# Substitutions in a minibinder against an RNA 2',3'-cyclic phosphodiesterase

The target, an RNA 2',3'-cyclic phosphodiesterase from an Acidobacteriota bacterium: MRLFTAVELEQEARAALGMLQRSYARSGAVRMTPPESLHLTLRFFGEWPEQRLPELIAALDAIPAGPALRLQPLGLRFLPTPASPRVFILLLEARPELLQLQRAIEEQARSLGMEPERRVFLPHITLGRVRDVRQAVRLAEALREAEAPALEAIDATNFALIQSTLGPQGAVYRTLRRWDLTPPA

The starting minibinder, 68 residues long: SIEDLVDEMDEIFEEYKNNLDKVRKKFEELAEKFGYEIVYYYESEELKIVIIVLRDKKTGKLYQFLFV

Backbone model:
């Protein structure tokens, strides 16, 4: 089973980001992810043995409920770089509550025998993948020059364990389990 | 609705994209007509791109759009 943990988006946030995606699709640079598939990835588990699924769920169950999250957008970006764009993202602020949740999940992954994640955690929502590099470089230049302001903050009250399956139209996601975060007072 | 506003902005951009000064004037008129405030406006003649951020005057909600 291909598994990862993520913050799922509520319908209002998916609709708002879907509108943003449709607008930026006009550039021809990016093949946009379906809005229903938008998420903030916390940790990839990769190909996971189905017989070890109860063990993974039990490890994630052991994480104490943390505070609800406020996902603050920093802007639209391309990864790995604007000059070599492959992925179009909404960059998010690395707030302490989010980093604490990600570290807690990483600790459980380690306890299950996984190698430490080598990459620095960069909070983001993937909006799409580059399909025209020339147009993506043009869009990246415009975004850098524009320094466009504020996108709405996104509130999140859970995280999930998600199975990824490759279908004819791309990746298909199935939520296996959700964990609630502590709502604000 | 914001969708109707953006549809009309798309039509204006298609018609007048060789004159971004005129596009801007038309976008200002449309935003006012639909009850939106333009809180950010970027244009590039070289790239033929407009990026706009609109605030719904009633709700305060923000929307960002690209026109190419």
């Amino acid at each position: 089973m291909r598994l990862f943990t993520a913050v799922e988006l509520e319908q209002e946030a998916r609709a708002a980001l879907g509108m943003l995606q449709r607008s930026y699709a006009r550039s021809g640079a990016v093949r946009m992810t379906p809005p229903e598939s938008l998420h903030l990835t916390l940790r990839f588990f990769g190909e996971w043995p189905e017989q070890r699924l109860p063990e993974l769920i039990a490890a994630l169950d052991a994480i104490p409920a943390g505070p609800a999250l406020r996902l603050q957008p920093l802007g639209l970006r391309f990864l790995p770089t604007p000059a070599s764009p492959r992925v179009f993202i909404l960059l998010l602020e690395a707030r302490p509550e989010l980093l604490q949740l990600q570290r807690a999940i990483e600790e459980q992954a380690r306890s299950l025998g996984m190698e430490p994640e080598r990459r620095v955690f960069l909070p983001h929502i993937t909006l799409g993948r580059v399909r025209d590099v020339r147009q993506a470089v043009r869009l990246a230049e415009a975004l850098r020059e524009a320094e466009a302001p504020a996108l709405e903050a996104i509130d999140a009250t859970n995280f999930a364990l998600i199975q990824s399956t490759l279908g004819p139209q791309g990746a298909v996601y199935r939520t296996l389990r959700r964990w609630d975060l502590t709502p604000p007072a | 609705s914001i969708e109707d506003l953006v549809d009309e902005m798309d039509e204006i951009f298609e018609e007048y994209k060789n004159n971004l000064d005129k596009v801007r004037k038309k976008f200002e008129e449309l935003a006012e007509k639909f009850g939106y405030e333009i809180v950010y406006y970027y244009e590039s003649e070289e790239l033929k791109i407009v990026i706009i951020v609109l605030r719904d005057k009633k709700t305060g909600k923000l929307y960002q759009f690209l026109f190419v």

The site lay mainly on two helical stretches of the target, one bearing Met19, Leu20, Ser23, Tyr24, Arg26 and Ser27, the other running from Arg138 to Glu145 and leading into a loop. The binder laid its third strand along the first stretch, with its first helix alongside, while its other strands faced the second stretch and the loop. All structures and binding effects here were computed, not measured, and may be mistaken.

Each step altered the parent sequence, meaning the best design up to that point, and was judged against it.

## Step 1: Ile2His

Ile2, at the start of the binder's first helix, rested against target Met19. Histidine in its place made a poorer predicted binder. The variant could not be placed reliably on the target, but a polar ring is plausibly a worse partner for methionine than an aliphatic side chain.

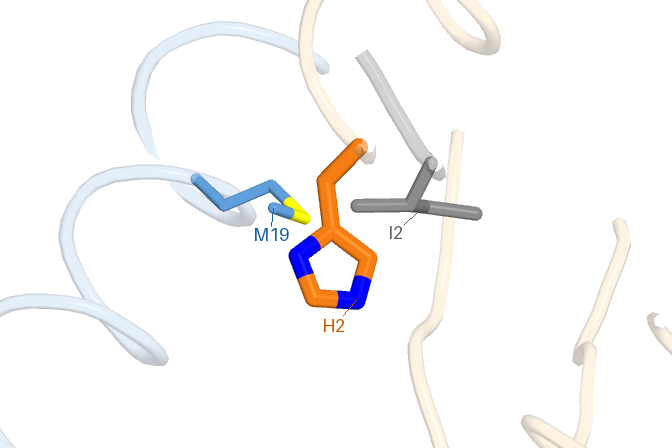
Ile2His beside target Met19, with the old side chain in gray, the new one in orange and the target in blue. In every panel, a dashed line is a polar contact in that particular model; the text goes by what most predictions agree on, which may be fewer bonds.

## Step 2: Lys61Asn

Asparagine replaced Lys61, a third-strand residue that formed a salt bridge with target Glu12. The modelled interface deteriorated, and the binder's position became uncertain. Being short and neutral, asparagine probably could not stand in for that charge pair.

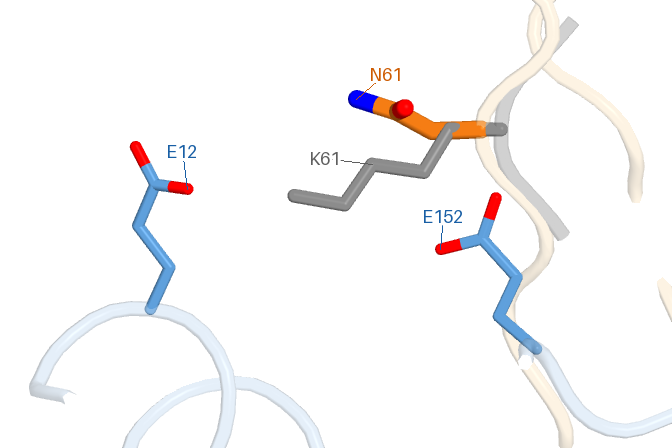
Lys61Asn with target Glu12 and Glu152.

## Step 3: Ile2Leu, Leu47Val, Ile49Leu and Val53Pro

Binder Ile2 touched target Met19, while Leu47, in a loop, lay against Arg138 and Ala142 and made a backbone hydrogen bond to Arg138. On the second strand, Ile49 met target Ala142 and Val53 grazed Pro149. The combination was a poorer predicted binder, without a dependable binding geometry. Proline inside a strand is a natural suspect because it lacks a backbone NH, but its effect was not isolated.

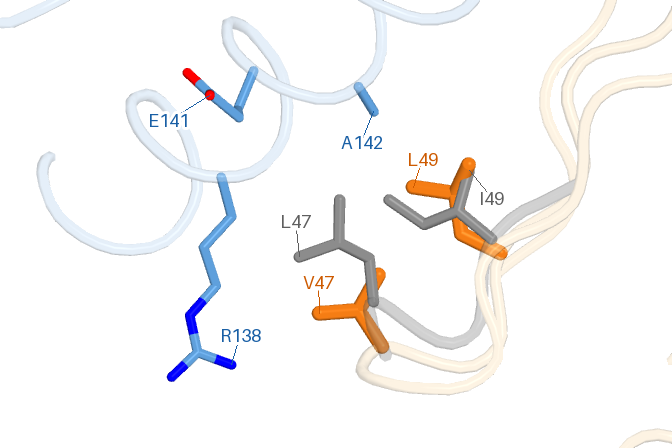
Leu47Val and Ile49Leu with target Arg138, Glu141 and Ala142.

## Step 4: Asp10Glu

Asp10, on the binder's first helix, was salt-bridged to target Arg26. When it was lengthened to glutamate, the modelled interface deteriorated. Glu10 kept the bridge and also packed against the arginine, but backbone hydrogen bonds were lost from binder Leu62 to target Glu152 and from binder Leu66 to Arg26. Accommodating a longer charge pair may have shifted the third strand.

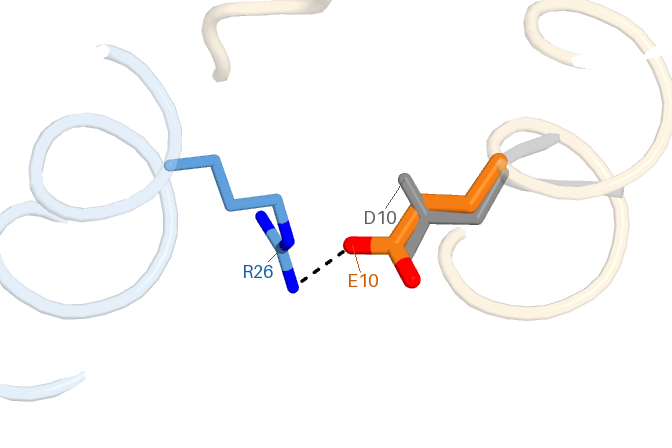
Asp10Glu with target Arg26.

## Step 5: Val68Ser

The binder's last residue, Val68, leaned on target Arg26 and Ser27. Serine there gave a poorer predicted binder with no well-defined placement. A small hydroxyl group presumably offered too little nonpolar surface to this end of the site.

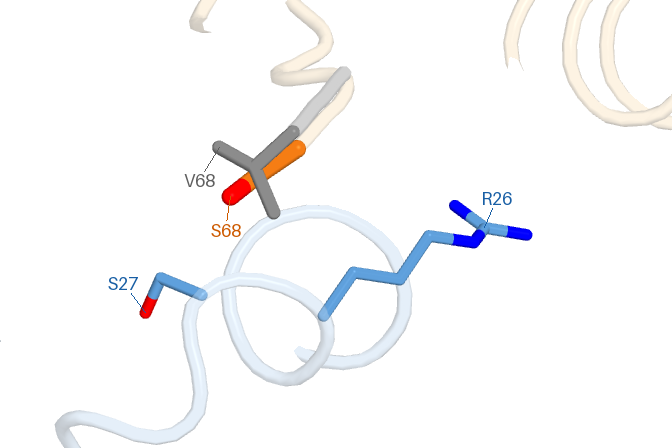
Val68Ser with target Arg26 and Ser27.

## Step 6: Gln64Tyr

Gln64, in the binder's third strand, packed against target Leu20 and Tyr24 and hydrogen-bonded to the latter. With tyrosine, the modelled interface deteriorated sharply, and no trustworthy complex emerged. The rigid ring was probably too large for the space that the amide had filled.

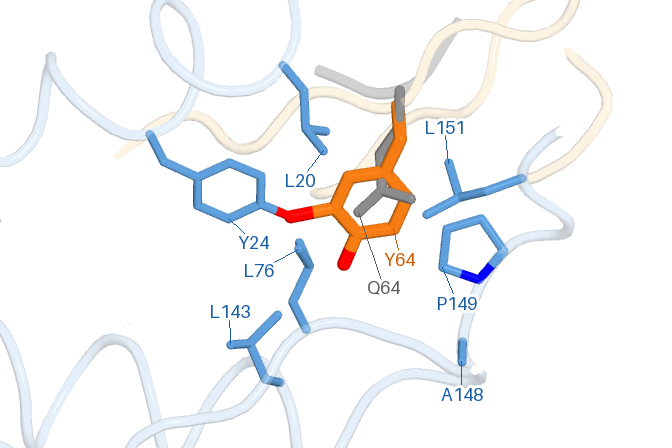
Gln64Tyr among target Leu20, Tyr24, Leu143 and Leu151.

## Step 7: Gln64Met

The same glutamine, against target Leu20 and Tyr24, next became methionine. This was a far poorer predicted binder, again of uncertain placement. Methionine is close to glutamine in size but has no amide, which suggests that the hydrogen bond to Tyr24 mattered.

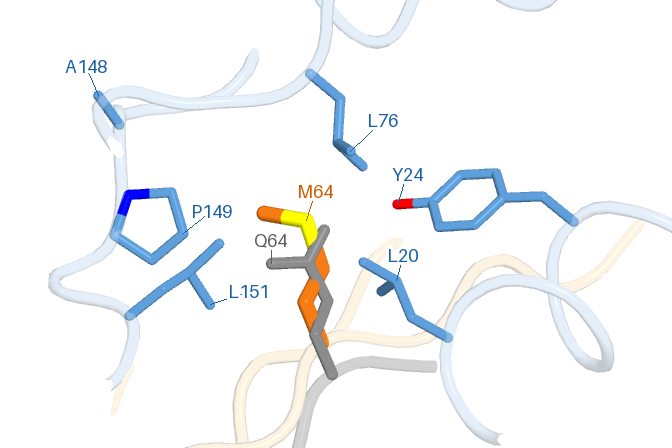
Gln64Met among target Leu20, Tyr24, Pro149 and Leu151.

## Step 8: Gln64Glu

Glutamate exchanged the amide of Gln64, partner to target Tyr24, for a carboxylate of nearly the same shape. The modelled interface deteriorated severely, leaving no reliable contacts to inspect. The likely costs were a charge buried in largely nonpolar surroundings and the loss of a hydrogen-bond donor.

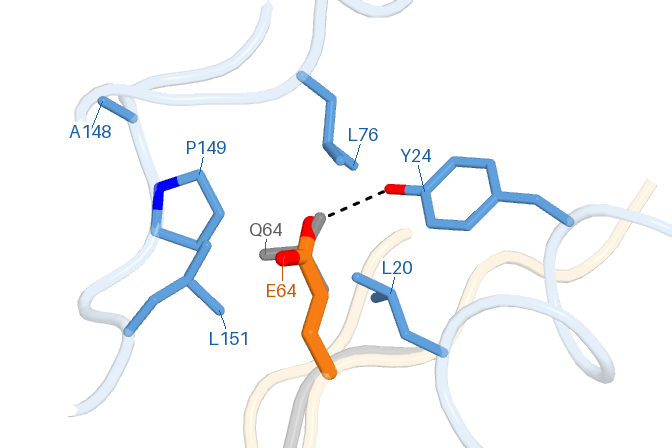
Gln64Glu among target Leu20, Tyr24, Leu76 and Leu151.

## Step 9: Ile2Val

Binder Ile2, against target Met19, was trimmed to valine. The modelled interface was about as good as before, and the parent sequence was retained. Val2 still reached Met19, although binder Phe65 lost its contact with target Ser23. A smaller aliphatic group apparently sufficed where histidine had not.

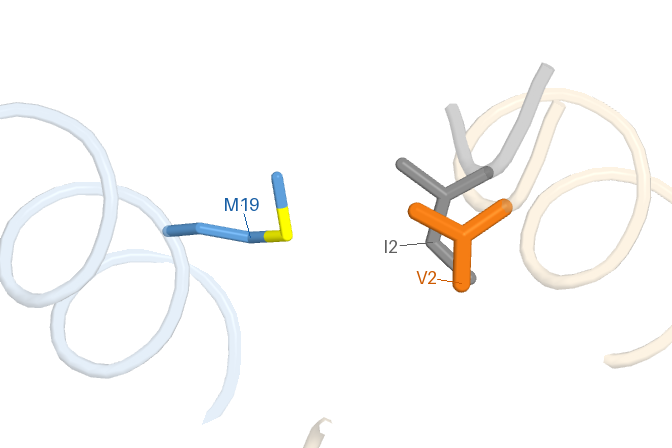
Ile2Val with target Met19.

## Step 10: Tyr40Gly, Gln64Glu, Phe65Lys and Val68Gly

Tyr40, on the binder's first strand, covered target Ala146, Ala148 and Pro149 and hydrogen-bonded to the Ala146 backbone. Gln64 met target Leu20 and Tyr24, Phe65 lay over Met19 and Ser23, and Val68 touched Arg26 and Ser27. Changing them together produced a much poorer predicted binder that found no convincing position. Gln64Glu had been very damaging alone, and the glycines presumably removed further packing.

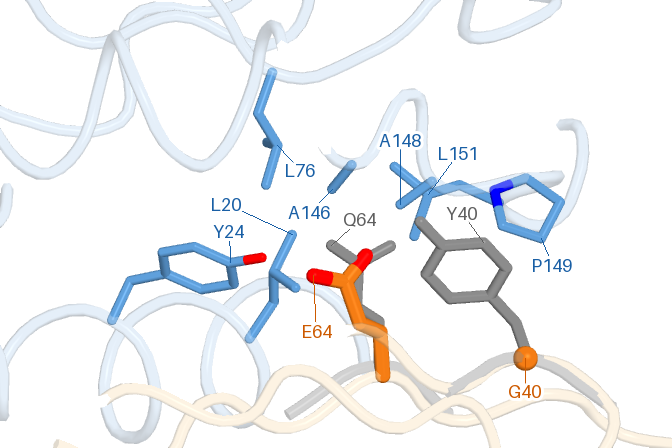
Gln64Glu and Tyr40Gly, superimposed on the parent's pose, with target Leu20, Tyr24, Ala146 and Pro149.

## Step 11: Ile49Val, Ile51Leu, Gln64Lys and Leu66Ile

Binder Ile49 contacted target Ala142, nearby Ile51 brushed Tyr24 and the region around Leu143, and Gln64 engaged Leu20 and Tyr24. Leu66 nestled against target Tyr24 and Leu139 and made backbone hydrogen bonds to Ser23 and Arg26. The modelled interface deteriorated greatly, and the arrangement of the chains became doubtful. A long, charged residue at position 64 would fit the earlier losses there, though the other substitutions may have contributed.

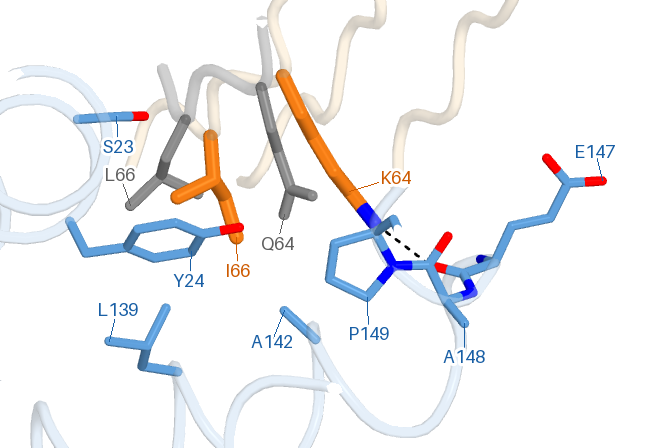
Gln64Lys and Leu66Ile with target Ser23, Tyr24, Leu139 and Pro149.

## Step 12: Leu66Lys

Lysine alone replaced binder Leu66, which sat against target Tyr24 and Leu139. The result was a far poorer predicted binder with no credible docking. Putting a charge on that hydrophobic patch was probably costly, and may also have disturbed this residue's backbone hydrogen bonds.

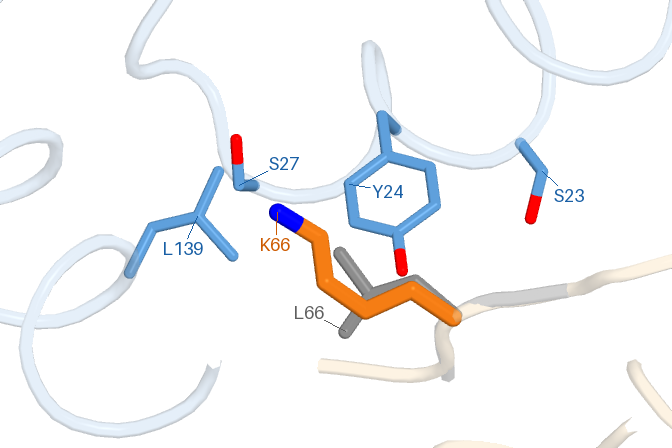
Leu66Lys, overlaid on the parent's pose, with target Ser23, Tyr24, Ser27 and Leu139.

## Step 13: Ile2Val, Gln64Lys, Phe65Glu and Leu66Tyr

Besides Ile2, next to target Met19, this step changed consecutive third-strand residues that together covered target Met19, Leu20, Ser23, Tyr24 and Leu139. The modelled interface deteriorated badly, and the binder could not be positioned with any assurance. Since Ile2Val alone had been neutral, the new charges and bulk on the strand were the likelier cause.

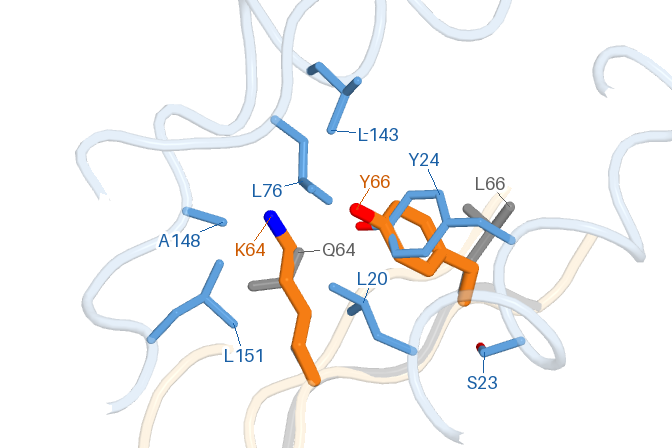
Leu66Tyr and Gln64Lys, superimposed on the parent's pose, with target Leu20, Ser23, Tyr24 and Leu143.

## Step 14: Gln64Asn

Binder Gln64, packed against target Leu20 and Tyr24 and hydrogen-bonded to Tyr24, was shortened by one methylene. The modelled interface improved, and this variant became the parent sequence. Asn64 kept the same packing and hydrogen bond, so the contacts alone did not explain the gain. Perhaps the shorter, less flexible amide fitted more easily. Of the replacements tried here, it alone preserved a neutral amide.

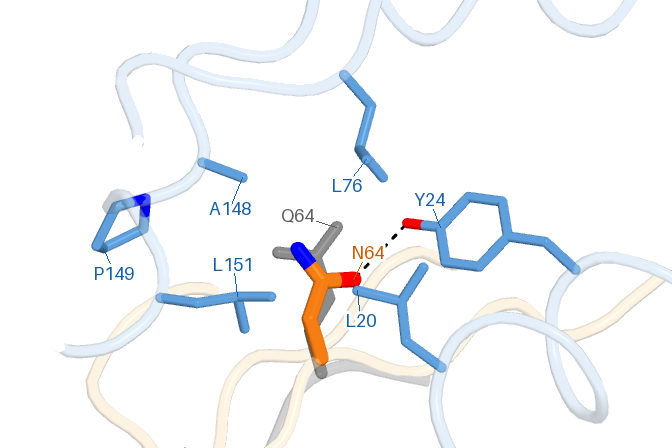
Gln64Asn among target Leu20, Tyr24, Pro149 and Leu151.

## Step 15: Lys26Leu, Glu28Lys, Glu46Lys and Phe65Gln

Lys26 and Glu28, on the binder's second helix, and Glu46, in a loop, had no persistent contact with the target. Phe65 lay over target Met19 and Ser23. The variant was a far better predicted binder, and all four substitutions joined Asn64 in the parent sequence.

Lys46 now formed a salt bridge with target Glu141, and Gln65 hydrogen-bonded to target Ser23, while binder positions 26 and 28 still made no steady contact. The charge reversal at 46 may have turned repulsion into attraction, and glutamine may have suited the serine better than a phenyl ring did. Neither was tested alone, however, and the helix substitutions could have acted through the binder's fold.

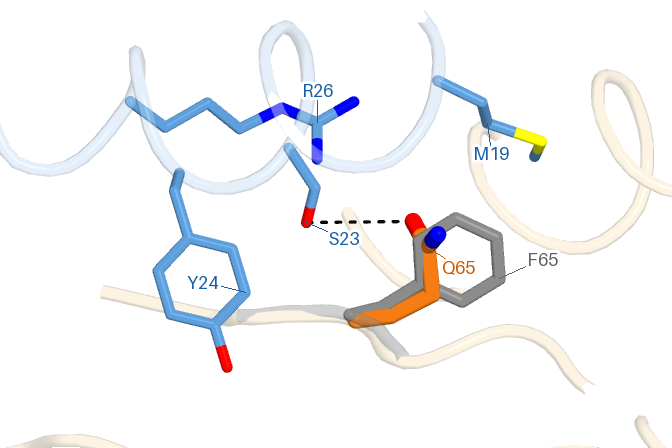
Phe65Gln with target Met19, Ser23, Tyr24 and Arg26.

## Step 16: Tyr40Arg, Leu47Pro, Ile49Ala and Lys61Glu

In this parent, Tyr40 still lay on target Ala146, Ala148 and Pro149. Leu47 touched target Glu141 and Ala142 and made a backbone hydrogen bond to Arg138, Ile49 packed against Arg138 and Ala142, and Lys61 only skimmed Glu12 and Glu152. The substitutions yielded a much poorer predicted binder of unsettled orientation. They probably stripped nonpolar packing, distorted the binder's loop and set an acid near other acids, but these effects could not be separated.

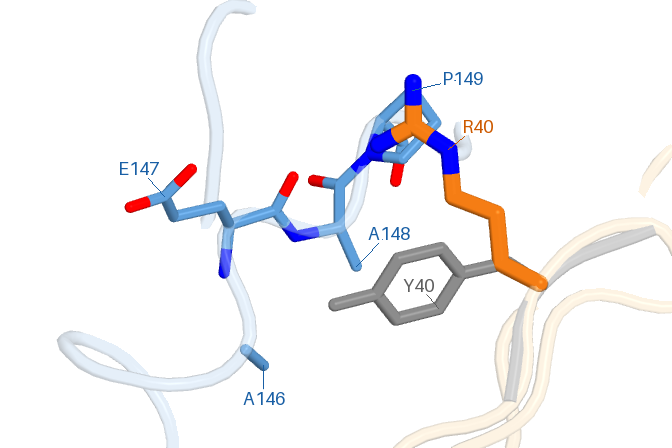
Tyr40Arg, overlaid on the parent's pose, with target Ala146, Glu147, Ala148 and Pro149.

## Step 17: Asp10Leu

Leucine replaced binder Asp10, which was still salt-bridged to target Arg26. The modelled interface improved, and the substitution was kept. Leu10 gave up the charge pair and packed against Arg26, whose side chain offers methylene groups and a flat face as well as a charge. Together with the glutamate result, obtained in an earlier parent, this suggests that packing on the arginine served better when free of a salt bridge's geometric demands.

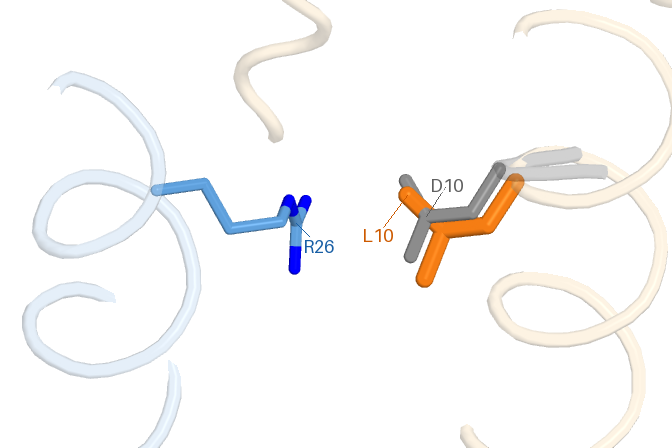
Asp10Leu with target Arg26.

## The resulting design and the target's preferences

The best design carried Asp10Leu, Lys26Leu, Glu28Lys, Glu46Lys, Gln64Asn and Phe65Gln. It was a far better predicted binder than the starting sequence, with a confidently modelled interface.

Its sequence: SIEDLVDEMLEIFEEYKNNLDKVRKLFKELAEKFGYEIVYYYESEKLKIVIIVLRDKKTGKLYNQLFV

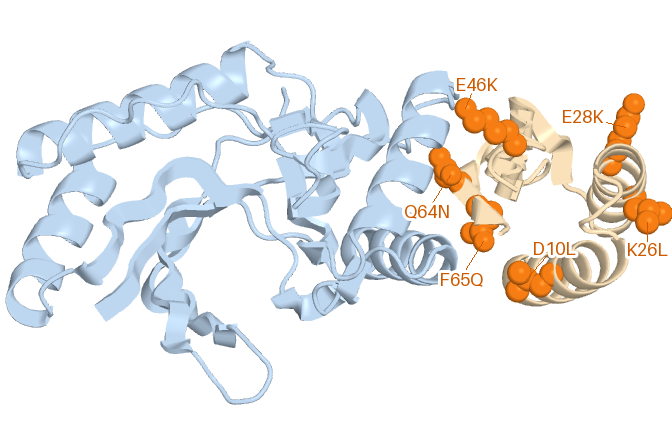
The whole final complex, with the target in pale blue, the binder in pale orange and the side chains that differ from the start as orange spheres.

The predictions favored an interface centered on binder positions 64 to 66. Position 64 did best with a small neutral amide, which in the final model hydrogen-bonded to target Tyr24 and packed against Leu20, Tyr24 and Leu151. Glutamine at 65, introduced as part of a group, hydrogen-bonded to target Ser23 and Arg26. Leucine at 66 covered target Tyr24, Ser27 and Leu139 while making backbone hydrogen bonds to Ser23 and Arg26.

Around this core, the models favored aliphatic residues at binder position 2, for target Met19, and at 10 and 68, for Arg26. Lysines at 61 and 46 paired with target Glu12 and Glu141, though only position 61 was probed alone. Binder Tyr40, Tyr42, Leu47, Ile49 and Val53 covered the target from Arg138 to Pro149, but their individual importance remained untested.

The predictions argued against bulk, charge or loss of the amide at 64, lysine at 66, and polar replacements such as histidine at 2 or serine at 68. They also disfavored a longer acid at 10 and loss of the positive charge at 61. More tentatively, since these appeared only in combinations, they argued against glycine or proline at contact positions.